Student: What surface does this minibinder cover on its target, a phage associated protein from Pseudomonadota?

Target: MSITLGRNHQINCDEKDLYKFIGYLANHPTDVNLVFEKNSVQGAWGDEGRIQFFSSKAQNIFVPLGFKFTAGVGNIAYRLNCNELFEMLSQLGFVSGGKQNLSTIKANIPSQFHAEFDAGANM

Starting binder: SRRARVLAELQRLAAEAFEKAKESADPIEFRNVLFNKVQNFEDRSEAEEGPLSDDIQALVRNFILGAMREFRRFVRRLRAQ

The two are predicted to dock like this:
Amino acid sequence: MSITLGRNHQINCDEKDLYKFIGYLANHPTDVNLVFEKNSVQGAWGDEGRIQFFSSKAQNIFVPLGFKFTAGVGNIAYRLNCNELFEMLSQLGFVSGGKQNLSTIKANIPSQFHAEFDAGANM
Amino acid sequence: SRRARVLAELQRLAAEAFEKAKESADPIEFRNVLFNKVQNFEDRSEAEEGPLSDDIQALVRNFILGAMREFRRFVRRLRAQ
């Protein structure tokens, strides 16, 4: 039940923990910003979606579970860039920004992972 | 100097983020816009000129924290009228 996502294995976790992370993303609009725009700097790598985190909270919870974060702006934000995850988030109904429709997203989550999704959303 | 160019760019990006967020007066929108603009700038700067030194990283960090305080102050003044 292990899942590996990202060309640099940025995510290597138990499948239940992936849905916990997805729940966290869905319900932490003050900590999380989803950016679906192209990275305008490089072009060739610039099609990556990015997730920005504005505290160490997600990192403290998810690094032990197999998630790799990189430093972001001024070493005060963090990011996780993983196009495979972004494709999944888009299919689940995530939109750009921090605010998400929790009920719409949960309805697209397999029911066996609803408990983990809810646990992540309430962290 | 690289430091001076970075500061000038940060000032421009903060002004753009302010313009985008001033109508909503939402500090979270301001932060999201600013951090995205600065992240794109940092990525470009590092691709073109190499890693940012610790001094420039501190400049960026302090500037952003200051810009966030100024936007929150603007919102307070607006709502006190």

Tutor: It covers several strands and their neighboring loops. Target F54, V73 and I76 offer nonpolar surface, while target E37, R50 and R79 carry charges. The binder meets them with its second and third helices. All structures and outcomes here are computed predictions, not assay measurements.

Student: For the first step, how does N32L/R61L affect affinity?

Tutor: Predicted affinity falls sharply. In the start, binder N32 rests against target N33, and binder R61 against target G74 and I76. The variant cannot be placed reliably, so neither leucine can be singled out.

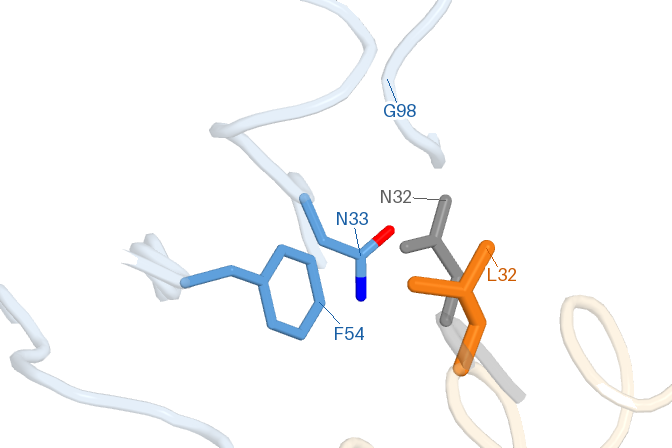
N32L, with the old side chain gray, the new one orange, and target N33, F54 and G98 blue. These views use one predicted model apiece and draw its polar contacts as dashes; the text counts only contacts that most of the models share.

Student: Does F35D/N36L/D43L/L65K improve complementarity?

Tutor: No, modelled binding worsens greatly, with no dependable arrangement. Aspartate probably suits the nonpolar patch around target F54 poorly, and the leucines cannot reproduce binder N36's hydrogen bonds or binder D43's salt bridge to target R79.

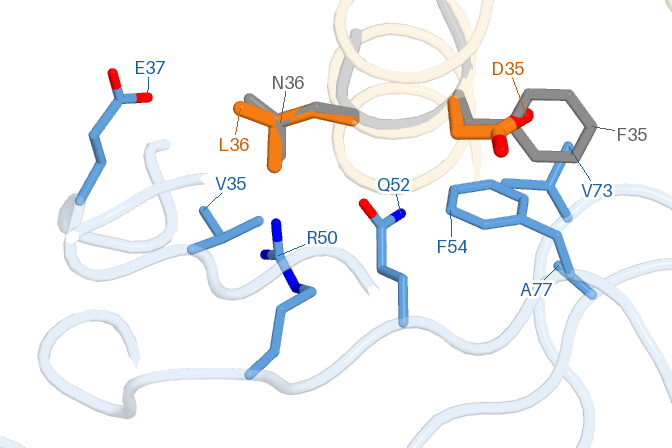
F35D and N36L laid onto the earlier pose, near target E37, R50 and F54.

Student: Should F35M/N36L/Q39Y/N40E bind worse than the running best?

Tutor: Yes, it is predicted to be far worse, and its placement is uncertain. Three hydrogen-bonding side chains change together, including binder Q39, which reaches the target V73 backbone in the start.

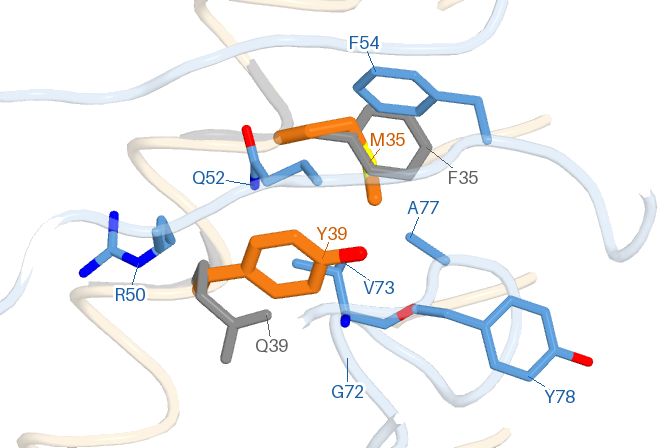
Q39Y and F35M laid onto the earlier pose, near target R50, F54 and V73.

Student: Briefly: R31K/R61L and binding?

Tutor: Severely impaired in the model, with no trustworthy pose. Binder R31 hydrogen-bonds to the target T30 backbone and leans on target F54. Lysine keeps the charge without the flat guanidinium group, though R61L could equally be responsible.

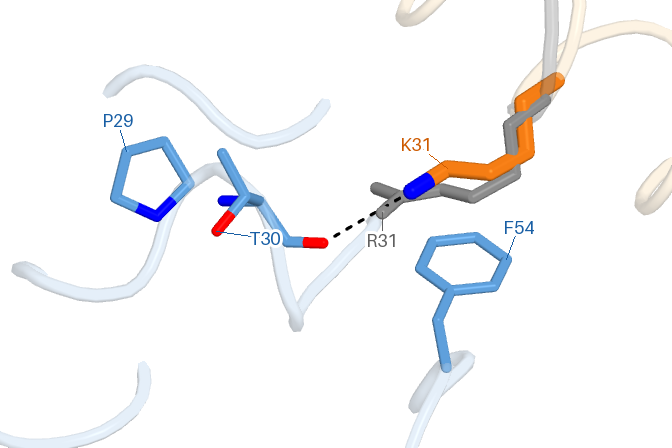
R31K beside target P29, T30 and F54.

Student: Is binding diminished in N32L/N40F/D43K/R44K?

Tutor: Yes, the predicted loss is large, and the geometry is unresolved. Phenylalanine cannot keep binder N40's hydrogen bond to target R50, and binder K43 may repel target R79. The start remains the running best.

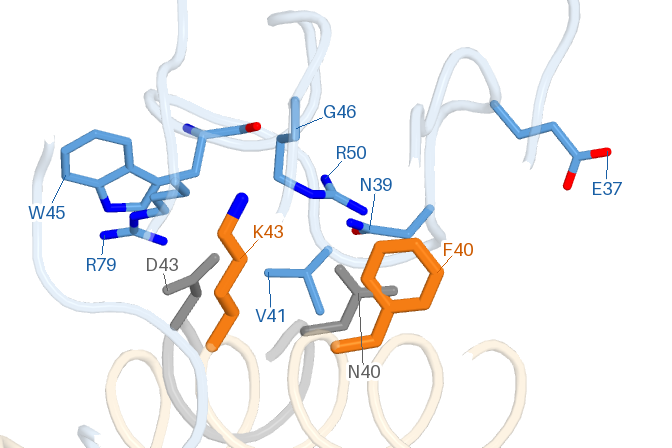
D43K and N40F near target E37, R50 and R79.

Student: Evaluate the effect of E42F/L52P/Q57N/R61A on affinity.

Tutor: Predicted affinity increases, and all four substitutions carry forward. Binder position 42 trades a hydrogen bond to the target G74 backbone for nonpolar contact with target V73, while binder N57 now bonds to that backbone. The small binder A61 still touches target I76. This division of labor may suit the loop, but no substitution is isolated.

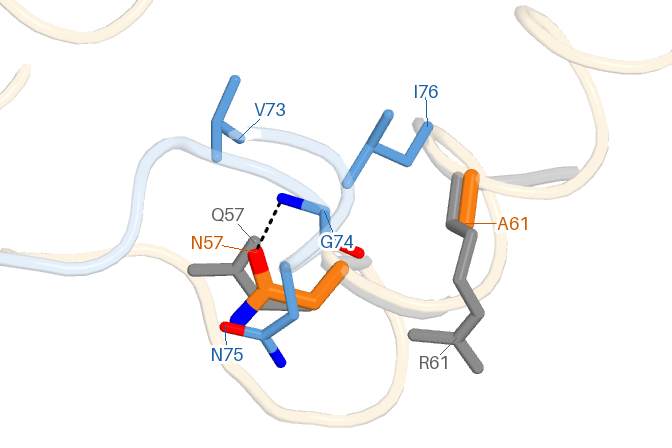
R61A and Q57N beside target V73, G74, N75 and I76.

Student: Does F35V/I64V improve the fit?

Tutor: Yes, modelled binding improves, giving a new running best. Binder V35 keeps target F54, gives up target G72, V73 and A77, and joins binder V64 against target I76. Binder Q39 shifts its hydrogen bond to target Q52. Closer packing around target I76, which binder V38 and V60 now reach, may explain the gain.

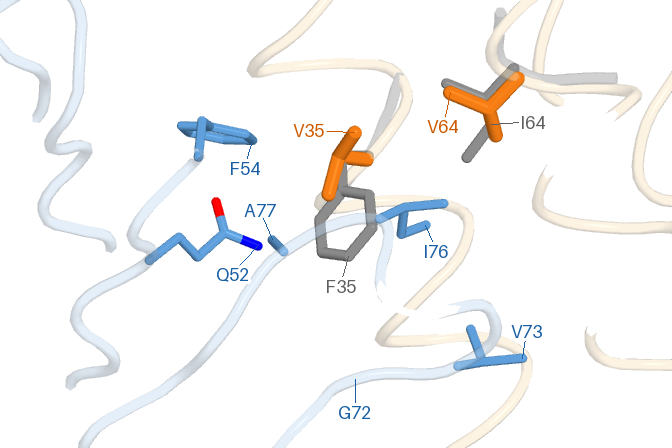
F35V and I64V near target F54, V73 and I76.

Student: Would V35L/Q39D/F42L/D43E bind worse than the running best?

Tutor: Yes, far worse by prediction, with no credible placement. Aspartate may be too short to replace binder Q39's bond to target Q52, although the other three substitutions also reshape contacting side chains.

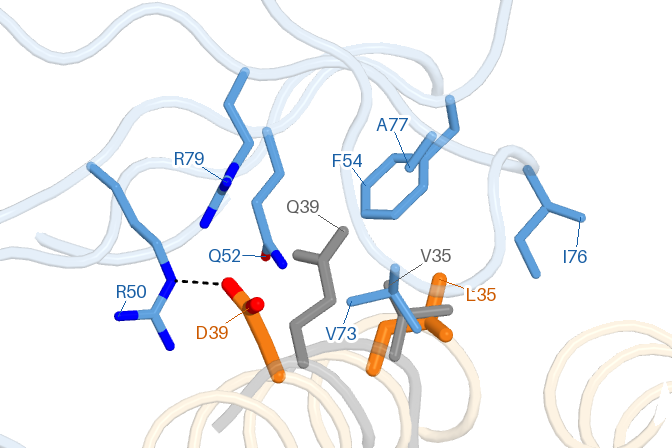
Q39D and V35L near target Q52, F54 and R79.

Student: In short: I28V/E29L/F42E/R76E and binding?

Tutor: Expected binding suffers greatly. Binder E42 only grazes target V73, where phenylalanine sits snugly, and binder V35 and V38 lose target I76. The other substituted positions have little or no target contact, so lost nonpolar packing is a plausible cause.

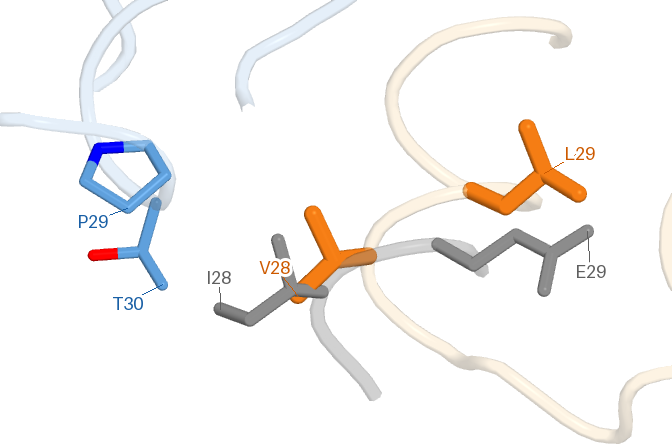
I28V and E29L with target P29 and T30.

Student: Is binding weakened in R31Y/N32A/V35K/Q39N?

Tutor: Yes, drastically in the prediction, which settles on no pose. Lysine would bring charge against target F54 and I76, and the hydrogen bonds from binder R31 and Q39 may be lost too.

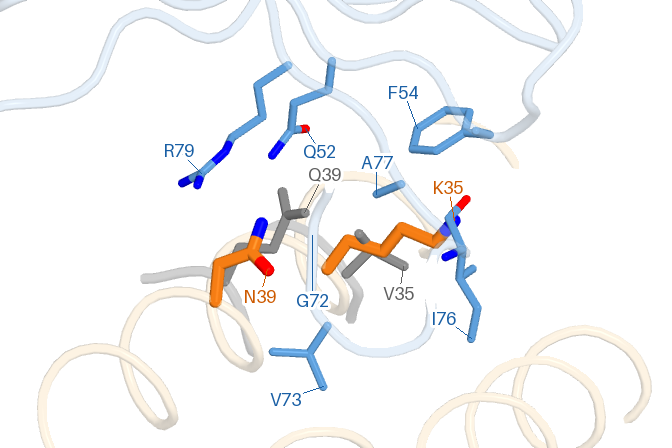
V35K and Q39N near target Q52, F54 and I76.

Student: What does I28T/V35Y do to affinity?

Tutor: Computed affinity increases, and both substitutions join the running best. Binder Y35 adds target V73 and A77 to valine's contacts and hydrogen-bonds to the target V73 backbone, as binder Q39 does again. A ring with a polar tip seems suited to nonpolar surface edged by exposed backbone. Binder position 28 stays peripheral, so tyrosine is the likelier contributor, though it is not tested alone.

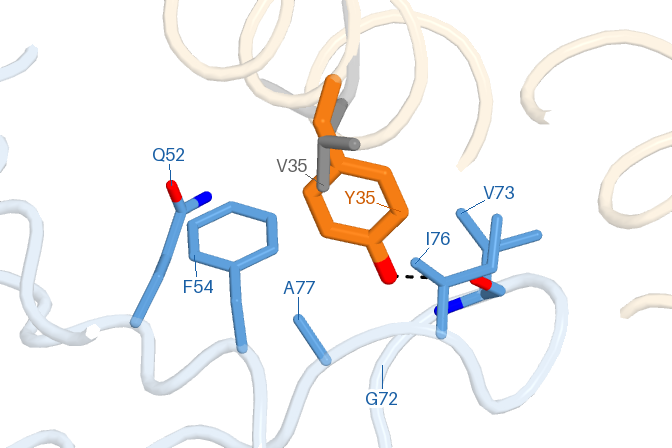
V35Y among target F54, V73, I76 and A77.

Student: Does R31V/Q39E/N57Q/V60L improve complementarity?

Tutor: No, predicted binding is much worse, with no reliable geometry. Three side chains that bond to target backbone change at once. Glutamate, for example, lacks the amide hydrogens that binder Q39 can donate to target V73.

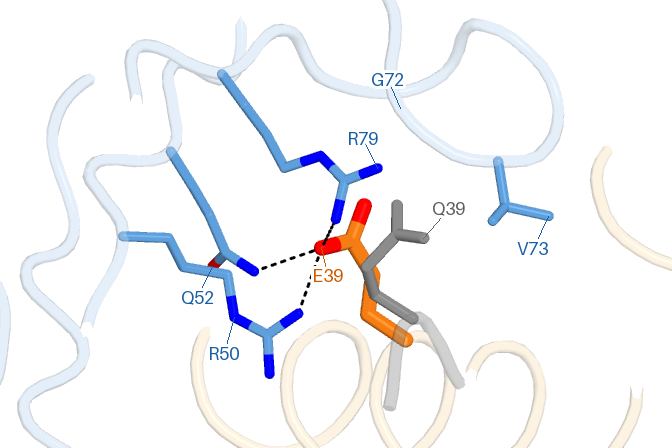
Q39E near target R50, V73 and R79.

Student: Should we expect N40H/A61V to bind worse than the running best?

Tutor: Yes, it is predicted to be worse. Binder N40 hydrogen-bonds to target E37 and R50, whereas histidine merely brushes the former. Binder V61 adds contact with target G74, apparently without compensating.

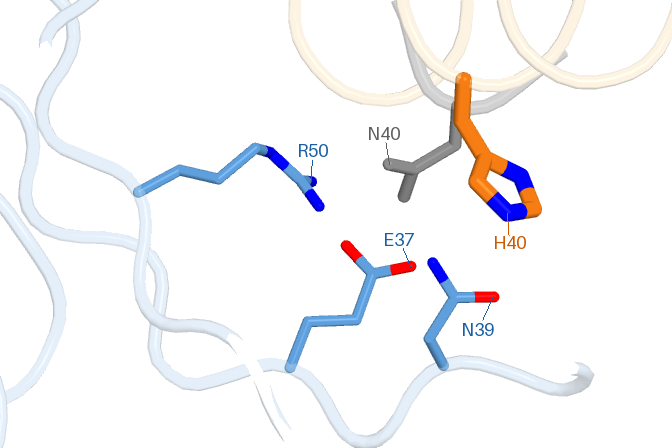
N40H beside target E37, N39 and R50.

Student: Briefly: Y35L/N57I and binding?

Tutor: Heavily impaired in the model, with the pose left uncertain. Neither new side chain can hydrogen-bond, which probably costs two links to the backbone of target V73 and G74.

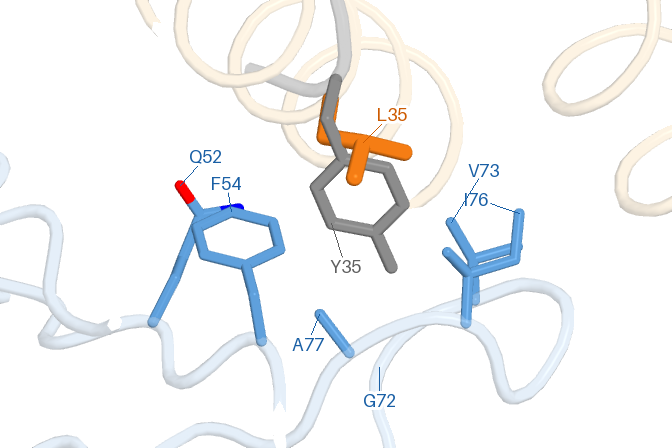
Y35L near target F54, V73 and I76.

Student: Is binding diminished in Q39R/F42Y?

Tutor: Yes, predicted binding drops steeply, and no convincing arrangement emerges. Arginine may be repelled by target R50 and R79, while tyrosine adds a hydroxyl near the nonpolar target V73. Either could matter.

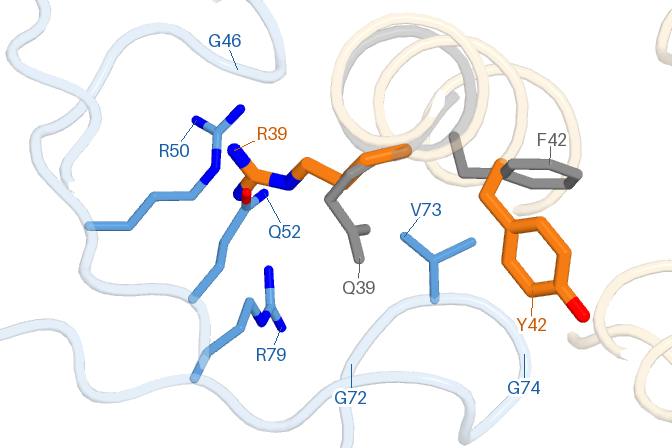
Q39R and F42Y near target R50, V73 and R79.

Student: Evaluate the effect of N40H/D43S on affinity.

Tutor: Computed affinity decreases. Histidine again forfeits the bonds to target E37 and R50, and the neutral serine loses binder D43's salt bridges to target R50 and R79. Both presumably loosen the same polar network.

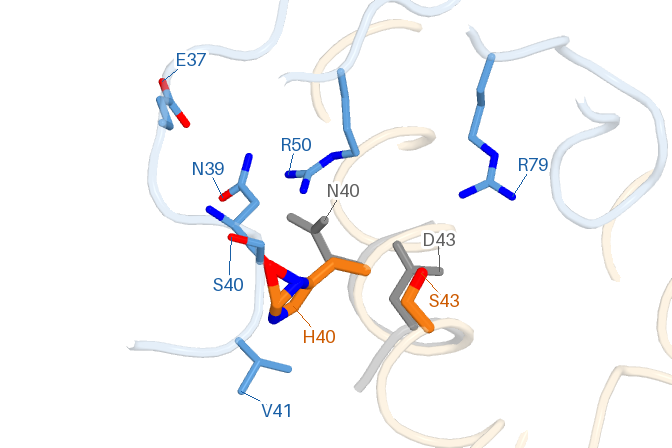
N40H and D43S near target E37, R50 and R79.

Student: Does Y35F/D43Q improve the interface?

Tutor: No, modelled binding worsens greatly. Binder F35 lacks the hydroxyl that bonds to the target V73 backbone, and binder Q39 leaves that residue too. Binder Q43 replaces the salt bridges with a hydrogen bond to target R50. This step cannot separate those losses.

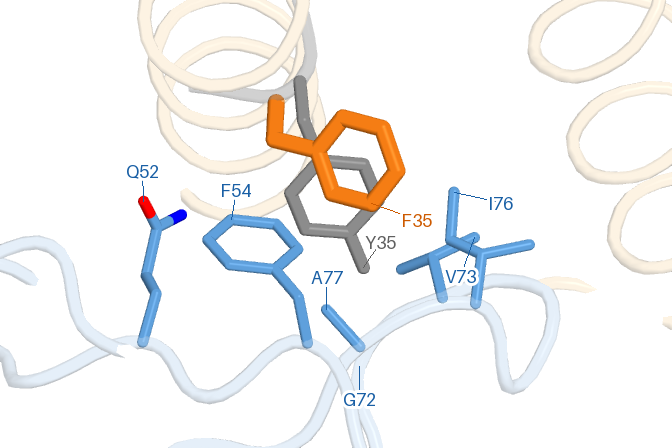
Y35F near target F54, V73 and A77.

Student: Which design is best overall?

Tutor: The one combining I28T/F35Y/E42F/L52P/Q57N/R61A/I64V. It is predicted to bind far better than the start, with a confidently modelled interface.

Its sequence: SRRARVLAELQRLAAEAFEKAKESADPTEFRNVLYNKVQNFFDRSEAEEGPPSDDINALVANFVLGAMREFRRFVRRLRAQ

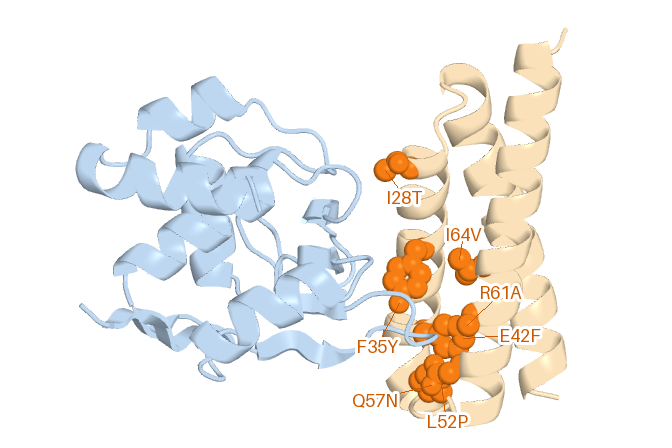
The final complex, with the target pale blue, the binder pale orange, and side chains that differ from the start as orange spheres.

Student: What does this target want from a binder?

Tutor: The predictions favor covering the target loop from V73 to I76 with nonpolar side chains while hydrogen-bonding to its backbone. Tyrosine at binder position 35 does both, although valine there also appears in an improved design. Binder F42, P52, V60, A61 and V64 supply packing, and the neutral amides of binder Q39 and N57 supply backbone bonds.

Elsewhere they favor polar partners: binder R31 for the target T30 backbone, binder N36 and N40 for target E37, and a negative binder D43 for target R50 and R79.

They disfavor variants with charge at binder positions 35, 39 or 42, leucine at 35 or 61, histidine at 40, or no acid at 43. Because the substitutions come in groups, each of these preferences is an inference.